Scientist: The target is a DUF6933 domain-containing protein from Ferrithrix thermotolerans: MILCCTLKLRKVLDPSENILSDLEPSPNEWYANLIWIQGRKCLLASHAGTMFSVFAPDIRLSDIRPIGKFLVPLIEAQLDSENLDRQTFGQLDPSCVVVTSTADRSVLGRMTDLALSCEYIVERDGGLKNIDLKDLHYFIQRNITNLADYQQPVKLAAEWGKED

The starting design is a 71-residue minibinder: SAEHREQVKARKEQLQRDRDIIQFLKRKIKEAKARGNSGSSARLRVLRFQLKKYQRKYNTDKKSLRRLLRQ

A model of the two together, with the target as the first chain:
């Protein structure tokens, strides 16, 4: 799994995970960002080719060290909840994650919009401790972006898995 | 067709989400103005940028729905 992390996120990861190399860009990369909602740290991660995403509220830095053991189970849980194959985005190994920098400004822009949607839902639901996380994830997988002629992330993910 | 109706429904739902987020941003701007401290100036600039971005997004999504309805 290739994980493109923002600088702020890379600074707080385990140093043994930070492998910065000249990797070929791929739409099968994941992007991750550390965001603050109501003064609490949250993790947002998105599949670059589909914007299929996971949101983890109120994390501690120890929770994301190592990042793969934290993030991969969340991705798999979201695939299960949408009745998608766990291998939709290929074999995800929680102990085999390559961390690199972010390069695609379009993916980052869509993630900024997604972070705002998460903040809206958190406030609508009365705070981070009151959110229905299943409903939040259902919402964000159906949040239309300008990707692939305005399709929902969940539909793009379903088609992604068929390209084997 | 059922696929076309589904796409139209999804686009209409997206327009409503865009409106809800625009109203949320307007509310956050009002709250930041009411606090009136120096930290509010930087926050207001970010909120106003996001509002303008989402107002453009709403217009783009509305045009996309109109094109879909003409099919």
């Amino acid at each position: 799994m290739i994980l493109c992390c923002t600088l702020k996120l890379r600074k707080v990861l385990d140093p043994s995970e930070n492998i910065l190399s000249d990797l070929e860009p791929s739409p099968n990369e994941w992007y991750a960002n550390l965001i603050w909602i109501q003064g609490r740290k949250c993790l947002l991660a998105s599949h670059a080719g589909t914007m299929f995403s996971v949101f983890a509220p109120d994390i501690r830095l120890s929770d994301i060290r190592p990042i793969g053991k934290f993030l991969v189970p969340l991705i798999e849980a979201q695939l299960d909840s949408e009745n998608l194959d766990r291998q939709t985005f290929g074999q995800l190994d929680p102990s085999c994650v390559v961390v690199t920098s972010t390069a695609d400004r379009s993916v980052l822009g869509r993630m900024t919009d997604l972070a705002l949607s998460c903040e809206y839902i958190v406030e609508r639901d009365g705070g981070l401790k009151n959110i229905d996380l299943k409903d939040l994830h259902y919402f964000i997988q159906r949040n239309i972006t300008n990707l692939a002629d305005y399709q929902q992330p969940v539909k793009l993910a379903a088609e992604w898995g068929k390209e084997d | 067709s059922a696929e076309h109706r589904e796409q139209v429904k999804a686009r209409k739902e997206q327009l409503q989400r865009d409106r809800d987020i625009i109203q949320f941003l307007k509310r956050k701007i009002k709250e930041a103005k009411a606090r009136g401290n120096s930290g509010s100036s930087a926050r207001l600039r970010v909120l106003r940028f996001q509002l303008k971005k989402y107002q453009r997004k709403y217009n783009t999504d509305k045009k996309s729905l109109r094109r879909l309805l003409r099919q």

How does it sit?

Colleague: All structures and binding changes here come from computation, not laboratory measurement. The binder lays two helices against the target. On the first, Gln14 hydrogen-bonds to the target's Asn143 and Ile144, and Arg17 to the backbone of Phe139 and Arg142. The binder's Ile21, Phe24 and Leu25 cover a patch around Leu116 and Tyr120, while its Arg27 and Lys28 pair with Glu123. On the second helix, Lys53 pairs with the target's Asp113, Tyr54 rests against Leu116, and Thr60 meets Tyr150. Every residue numbered above 100 belongs to the target, and the rest to the binder.

Scientist: What does A10S+R17F+Q50R do in the opening round?

Colleague: Predicted affinity is much lower. Ser10 gains a hydrogen bond to the target's Gln152, and Arg50 only grazes the surface. Phe17 lies against Ser117, Tyr120, Ile121 and Phe139, but its ring cannot make arginine's backbone hydrogen bonds. The binder's Glu6 also loses its salt bridge to Lys155. The starting design remains the working design.

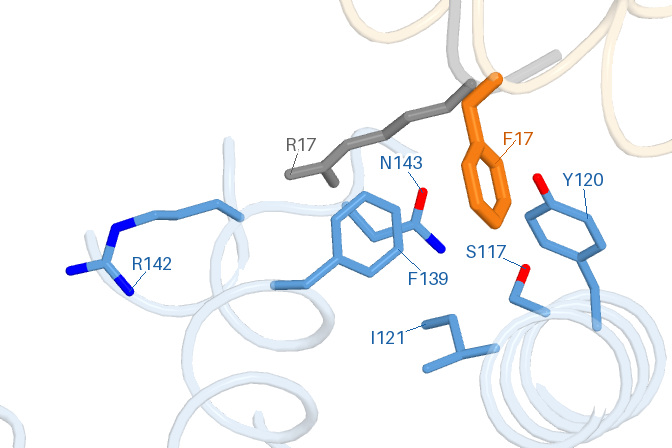
R17F near the target's Ser117, Tyr120, Ile121 and Phe139, with the old side chain gray, the new one orange and target residues blue. Here and below, any dashes link polar atoms that lie close in one sampled model; the description keeps to bonds found in a majority of the models.

Scientist: And E6D+R17Q+R27I?

Colleague: The binder takes a different pose, with far lower predicted affinity. None of the new residues keeps a lasting contact, so the salt bridges to the target's Lys155 and Glu123 go, along with Arg17's hydrogen bonds. Losing widely spaced attachments together may explain the move.

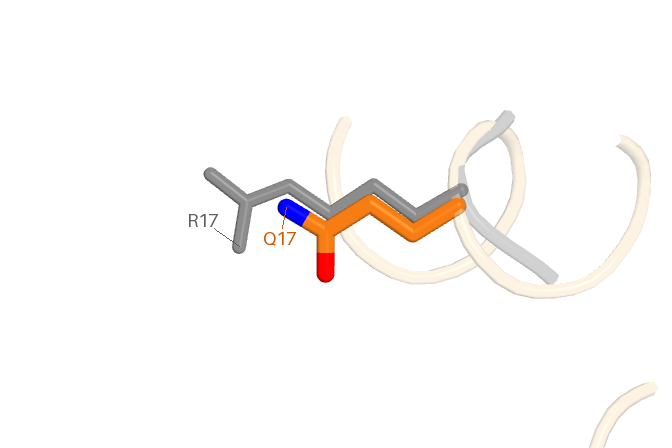
R17Q, with the old binder laid onto the new pose and no target residue close enough to draw.

Scientist: How about A10M+R17N?

Colleague: Computed affinity falls steeply. Met10 settles against the target's Gln152, and Asn17 still touches Phe139, but the shorter side chain gives up Arg142 and the backbone hydrogen bonds. Either edit could contribute.

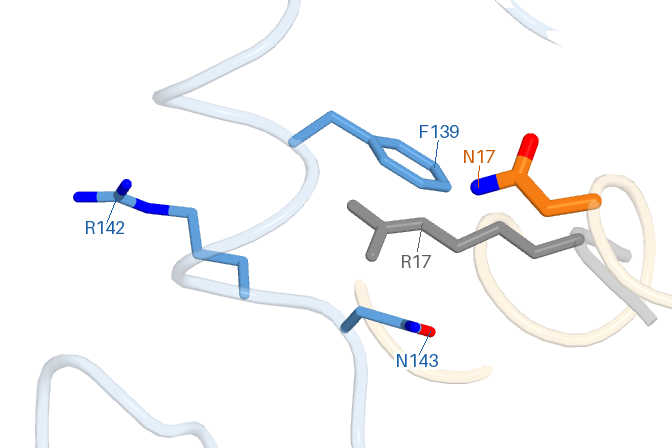
R17N with the target's Phe139, Arg142 and Asn143.

Scientist: What comes of R11F+S64I?

Colleague: Predicted affinity is higher, and this becomes the working design. Position 11 trades a hydrogen bond to the target's Asp149 backbone for a ring against Ile144. Ile64 sits against Tyr150, which serine hardly reached. Both edits cover nonpolar parts of the target's loop, a plausible source of the gain, though their shares cannot be separated.

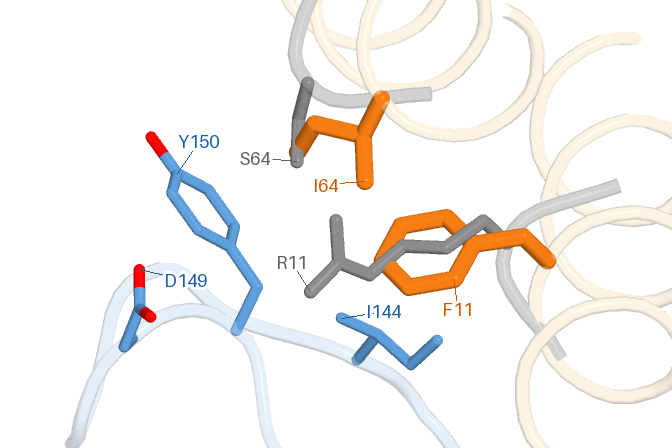
R11F+S64I with the target's Ile144, Asp149 and Tyr150.

Scientist: From there, what about R17Y+I21A?

Colleague: The prediction is for much lower affinity. Tyr17 hydrogen-bonds to the target's Ser117 and touches Tyr120 and Phe139, but lets go of Arg142. Ala21 loses isoleucine's contacts with Leu116, Ser117 and Tyr120, probably leaving a gap in the middle of the interface.

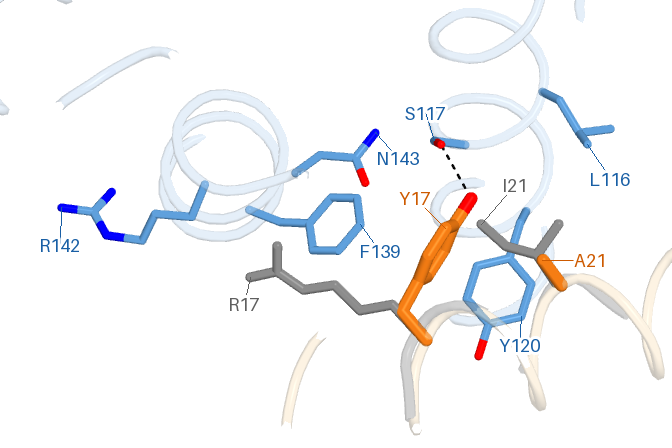
R17Y+I21A among the target's Leu116, Ser117, Tyr120, Phe139 and Arg142.

Scientist: What happens with R17A+F49G?

Colleague: Predicted affinity is about the same, so the working design stays. Position 49 is off the target before and after. Ala17 keeps contact with Phe139 while dropping Arg142 and its backbone hydrogen bond. That suggests arginine's bonding is dispensable here, and cannot alone explain the earlier losses.

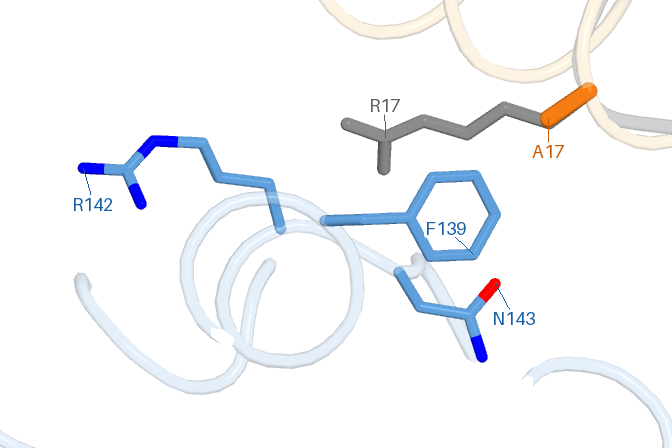
R17A beside the target's Phe139, Arg142 and Asn143.

Scientist: And Q14W+R17A+I64Y?

Colleague: Here modelled affinity is far lower. Trp14 keeps the hydrogen bond to the target's Ile144 backbone and reaches Phe139, but loses the bond to Asn143. Tyr64 leaves Tyr150 and just skims Asp149. The binder's Thr60 also leaves Tyr150, and Lys57 loses a bond to Ile144's backbone. Since Ala17, again touching Phe139, was tolerated before, the bulky rings are likelier causes.

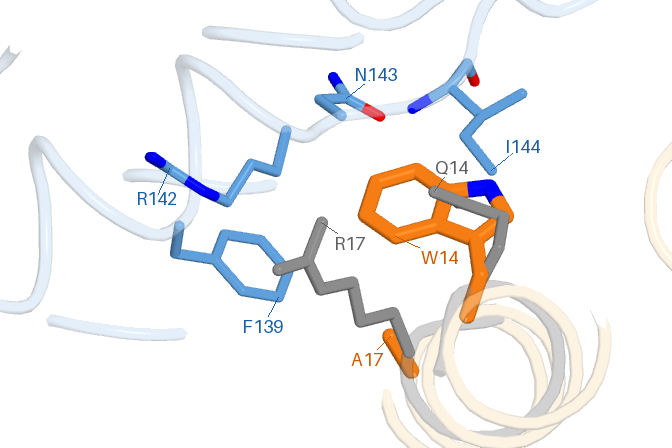
Q14W+R17A with the target's Phe139, Arg142, Asn143 and Ile144.

Scientist: How does R17E+Q50T fare?

Colleague: Predicted affinity drops sharply. Glu17 retains only the target's Phe139, while Thr50 touches Leu116 as glutamine did. The binder's Tyr54 gains a hydrogen bond to Ser117, but it, Ile21 and Phe24 all come off Leu116. Uncovering that leucine may be costly, as may a carboxylate near the backbone carbonyl that arginine bonded to.

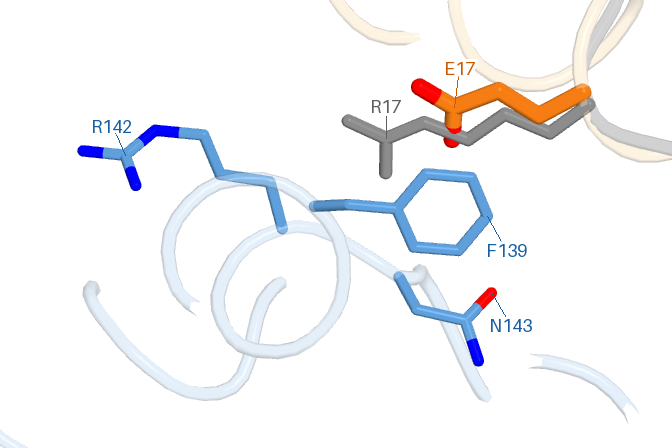
R17E near the target's Phe139, Arg142 and Asn143.

Scientist: What about F11M+K28E+K57R?

Colleague: Affinity is predicted to be lower, and the pose changes. Met11 loses the target's Ile144. Glu28 gives up lysine's salt bridge to Glu123, which would repel another acid. Arg57 exchanges the Ile144 backbone bond for a salt bridge to Asp113 and contact with Leu116, apparently too little compensation.

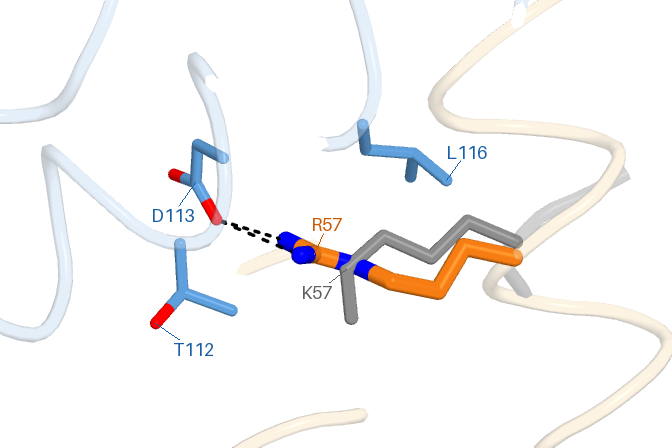
K57R with the target's Thr112, Asp113 and Leu116, the old binder laid onto the new pose.

Scientist: And Q7V+R17E?

Colleague: This pair has much lower predicted affinity. Val7 loses only a faint contact with the target's Gln151. Glu17 again keeps just Phe139, and the binder's Lys57 loses its bond to Ile144's backbone. A second loss with glutamate points toward that edit, without isolating it.

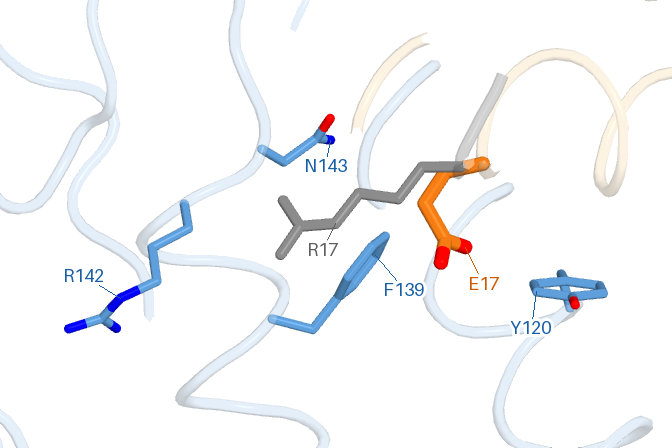
R17E with the target's Tyr120, Phe139, Arg142 and Asn143.

Scientist: What does F11Y+I21Y give?

Colleague: Far lower predicted affinity, and the binder's placement is too uncertain to read new contacts. Phe11 lay against the target's Ile144, and Ile21 among Leu116, Ser117 and Tyr120. A tyrosine may be too large for the latter space, but that is only an inference.

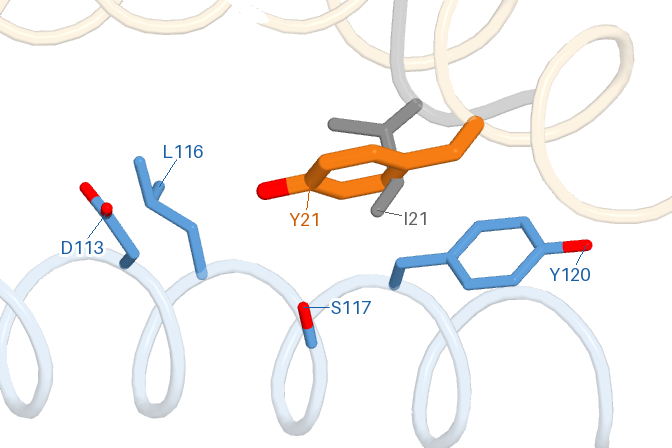
I21Y with the target's Asp113, Leu116, Ser117 and Tyr120.

Scientist: How about L25R+I64V?

Colleague: Computed affinity is lower. Arg25 still touches the target's Leu116 and adds a salt bridge to Glu119, while Val64 stays against Tyr150. The binder's Tyr54 gains a bond to Ser117, but Ile21 and Phe24 slip off Leu116. The new polar contacts may not repay the thinner nonpolar cover.

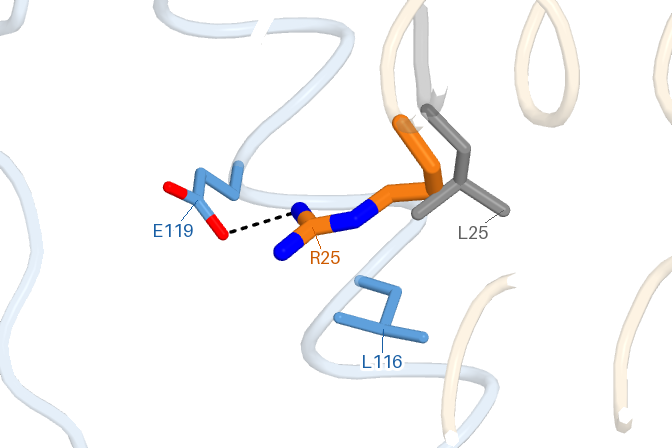
L25R beside the target's Leu116 and Glu119.

Scientist: What follows from R17A+F24W+Y54N?

Colleague: There is little change in predicted affinity, and the edits are not kept. Trp24 preserves phenylalanine's contacts with the target's Leu116, Glu119, Tyr120 and Glu123, and its ring NH can hydrogen-bond to Glu123. Meanwhile Asn54 loses Asp113 and scarcely reaches Leu116, Ala17 holds only Phe139, Ile21 leaves Leu116, and Arg27 loses its salt bridge. Gains and losses may cancel.

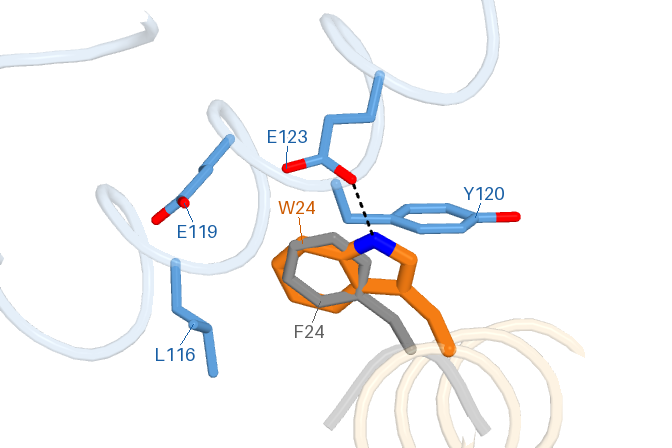
F24W against the target's Leu116, Glu119, Tyr120 and Glu123.

Scientist: And E6D+R17E+R27K?

Colleague: Predicted affinity comes out lower. Lys27 preserves the salt bridge to the target's Glu123, but the shorter Asp6 loses the one to Lys155. Glu17 leaves Phe139 and Arg142 for a hydrogen bond to Ser117, which fits a poor match between acid and its original site.

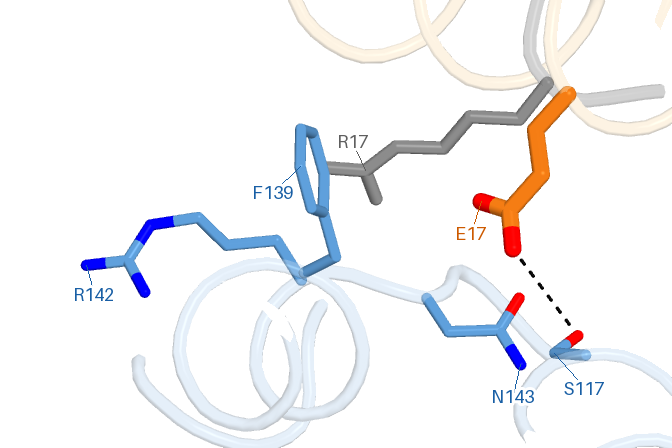
R17E with the target's Ser117, Phe139, Arg142 and Asn143.

Scientist: What happens with F24W+Q50N+D61H?

Colleague: Predicted affinity is higher, making this the new working design. Trp24 again adds a hydrogen bond to the target's Glu123, Asn50 keeps the Leu116 contact, and His61 rests against Tyr150, where aspartate made no lasting contact. The binder's Tyr54 now bonds to Asp113's backbone, and Lys57 switches from Ile144 to a salt bridge with Asp113. Ile21 loses Leu116, and Arg27 its salt bridge. The new rings plausibly help, but no edit earns the credit alone.

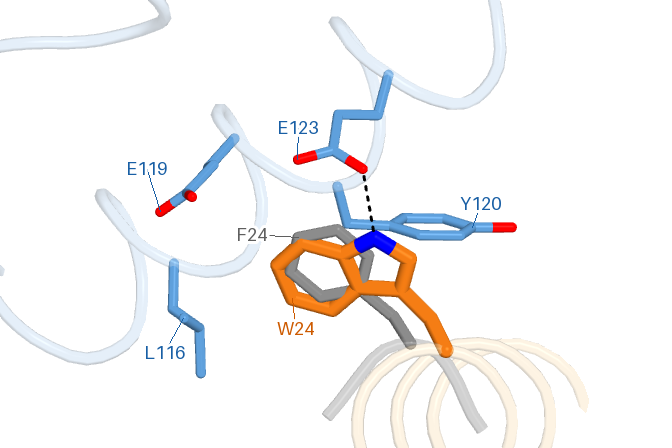
F24W among the target's Leu116, Glu119, Tyr120 and Glu123.

Scientist: On that design, what does Q14R+L25G do?

Colleague: It lowers predicted affinity. Arg14 keeps glutamine's hydrogen bonds and adds a salt bridge to the target's Asp113, and the binder's Ala10 and Tyr54 gain contacts too. However, Arg17 loses its backbone bonds, and Gly25 abandons Leu116. Glycine also tends to weaken helices, so it may cost both packing and stability.

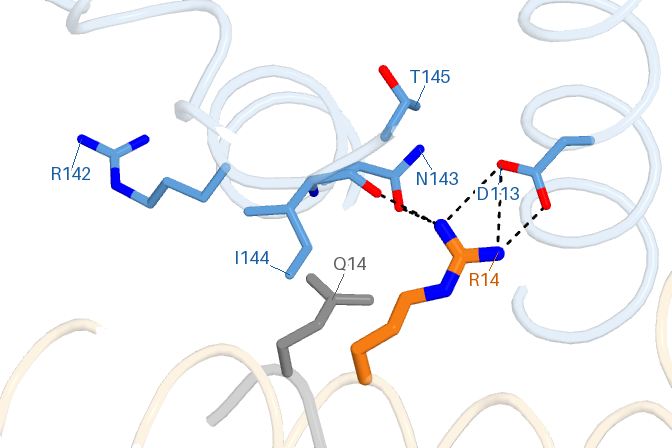
Q14R with the target's Asp113, Arg142, Asn143 and Ile144.

Scientist: And K53L+K57F?

Colleague: Modelled affinity holds roughly level, and the working design stands. Both salt bridges to the target's Asp113 disappear, with Leu53 only brushing it and Phe57 lying against it. Those charge pairs seem replaceable, perhaps because water competes for them.

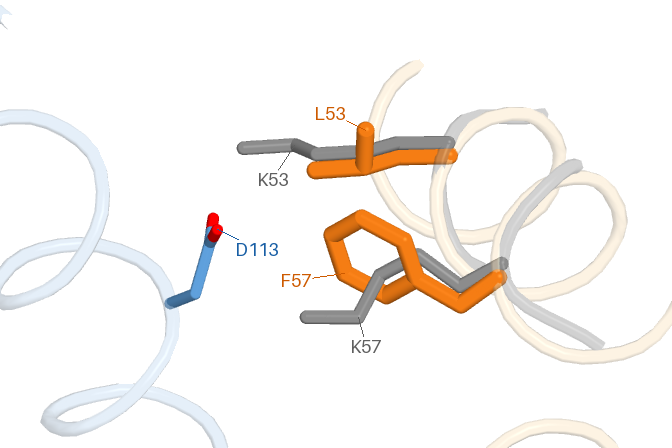
K53L+K57F around the target's Asp113.

Scientist: What about Q14M+R17D?

Colleague: Predicted affinity is much lower, with a shifted pose. Met14 loses the target's Asn143 and Ile144, while Asp17 leaves Phe139 and Arg142 and merely grazes Tyr150. The binder's Phe11 and His61 come off Tyr150, and Tyr54 loses its Asp113 backbone bond. Removing the hydrogen bonds at both edited positions probably loosens the whole arrangement.

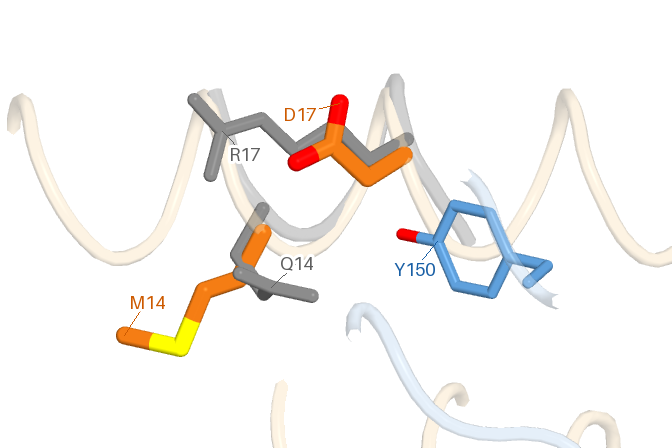
Q14M+R17D near the target's Tyr150, with the old binder laid onto the new pose.

Scientist: How does Q7R+R67K turn out?

Colleague: Predicted affinity is essentially unchanged, so neither edit is carried forward. Arg7 replaces a slight contact with the target's Gln151 by hydrogen bonds to the backbone of Asp149 and Tyr150. Position 67 stays off the target. The contacts do not explain why the new bonds bring no gain.

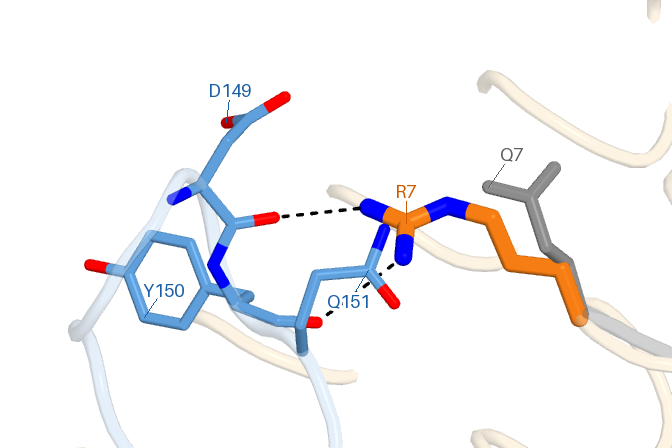
Q7R with the target's Asp149, Tyr150 and Gln151.

Scientist: Which design is best overall?

Colleague: The one carrying R11F+F24W+Q50N+D61H+S64I, which has a confidently modelled interface and higher predicted affinity than the start: SAEHREQVKAFKEQLQRDRDIIQWLKRKIKEAKARGNSGSSARLRVLRFNLKKYQRKYNTHKKILRRLLRQ

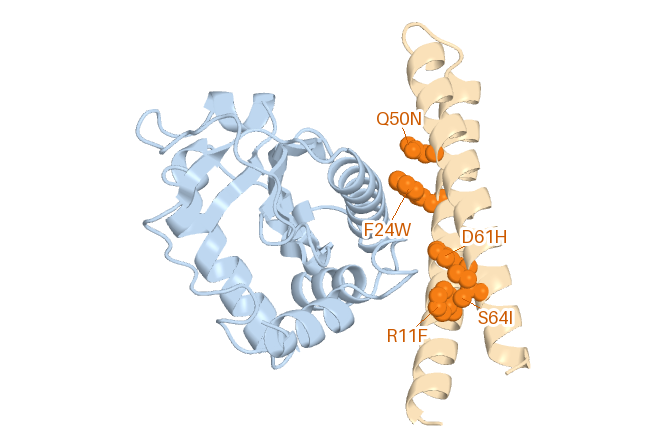
The final complex, with the target pale blue, the binder pale orange and side chains that differ from the start as orange spheres.

Scientist: So what does this target want from a binder?

Colleague: The predictions favor nonpolar and aromatic cover over two regions, though edits always came in groups, so individual preferences are inferred. At the target's Ile144 and Tyr150 loop, they favor the binder's Phe11, His61 and Ile64, alongside Thr60. Around the target's Leu116 and Tyr120, they favor a medium-sized hydrophobic residue at 21, leucine at 25 and a large ring at 24, where tryptophan also bonds to Glu123. The binder's Asn50 and Tyr54 complete that cover.

Between these regions, the predictions favor Gln14 bonding to the target's Asn143 and Ile144, and Arg17 beside Phe139 and Arg142. Alanine can be tolerated at 17, but every design with an acid, amide or aromatic ring there had lower predicted affinity. Keep position 28 positive opposite the target's Glu123, while the lysines at 53 and 57 look negotiable. Avoid much smaller or larger residues at 21, glycine or arginine at 25, and tyrosine at 64, and do not expect an extra salt bridge or hydrogen bond to raise predicted affinity by itself.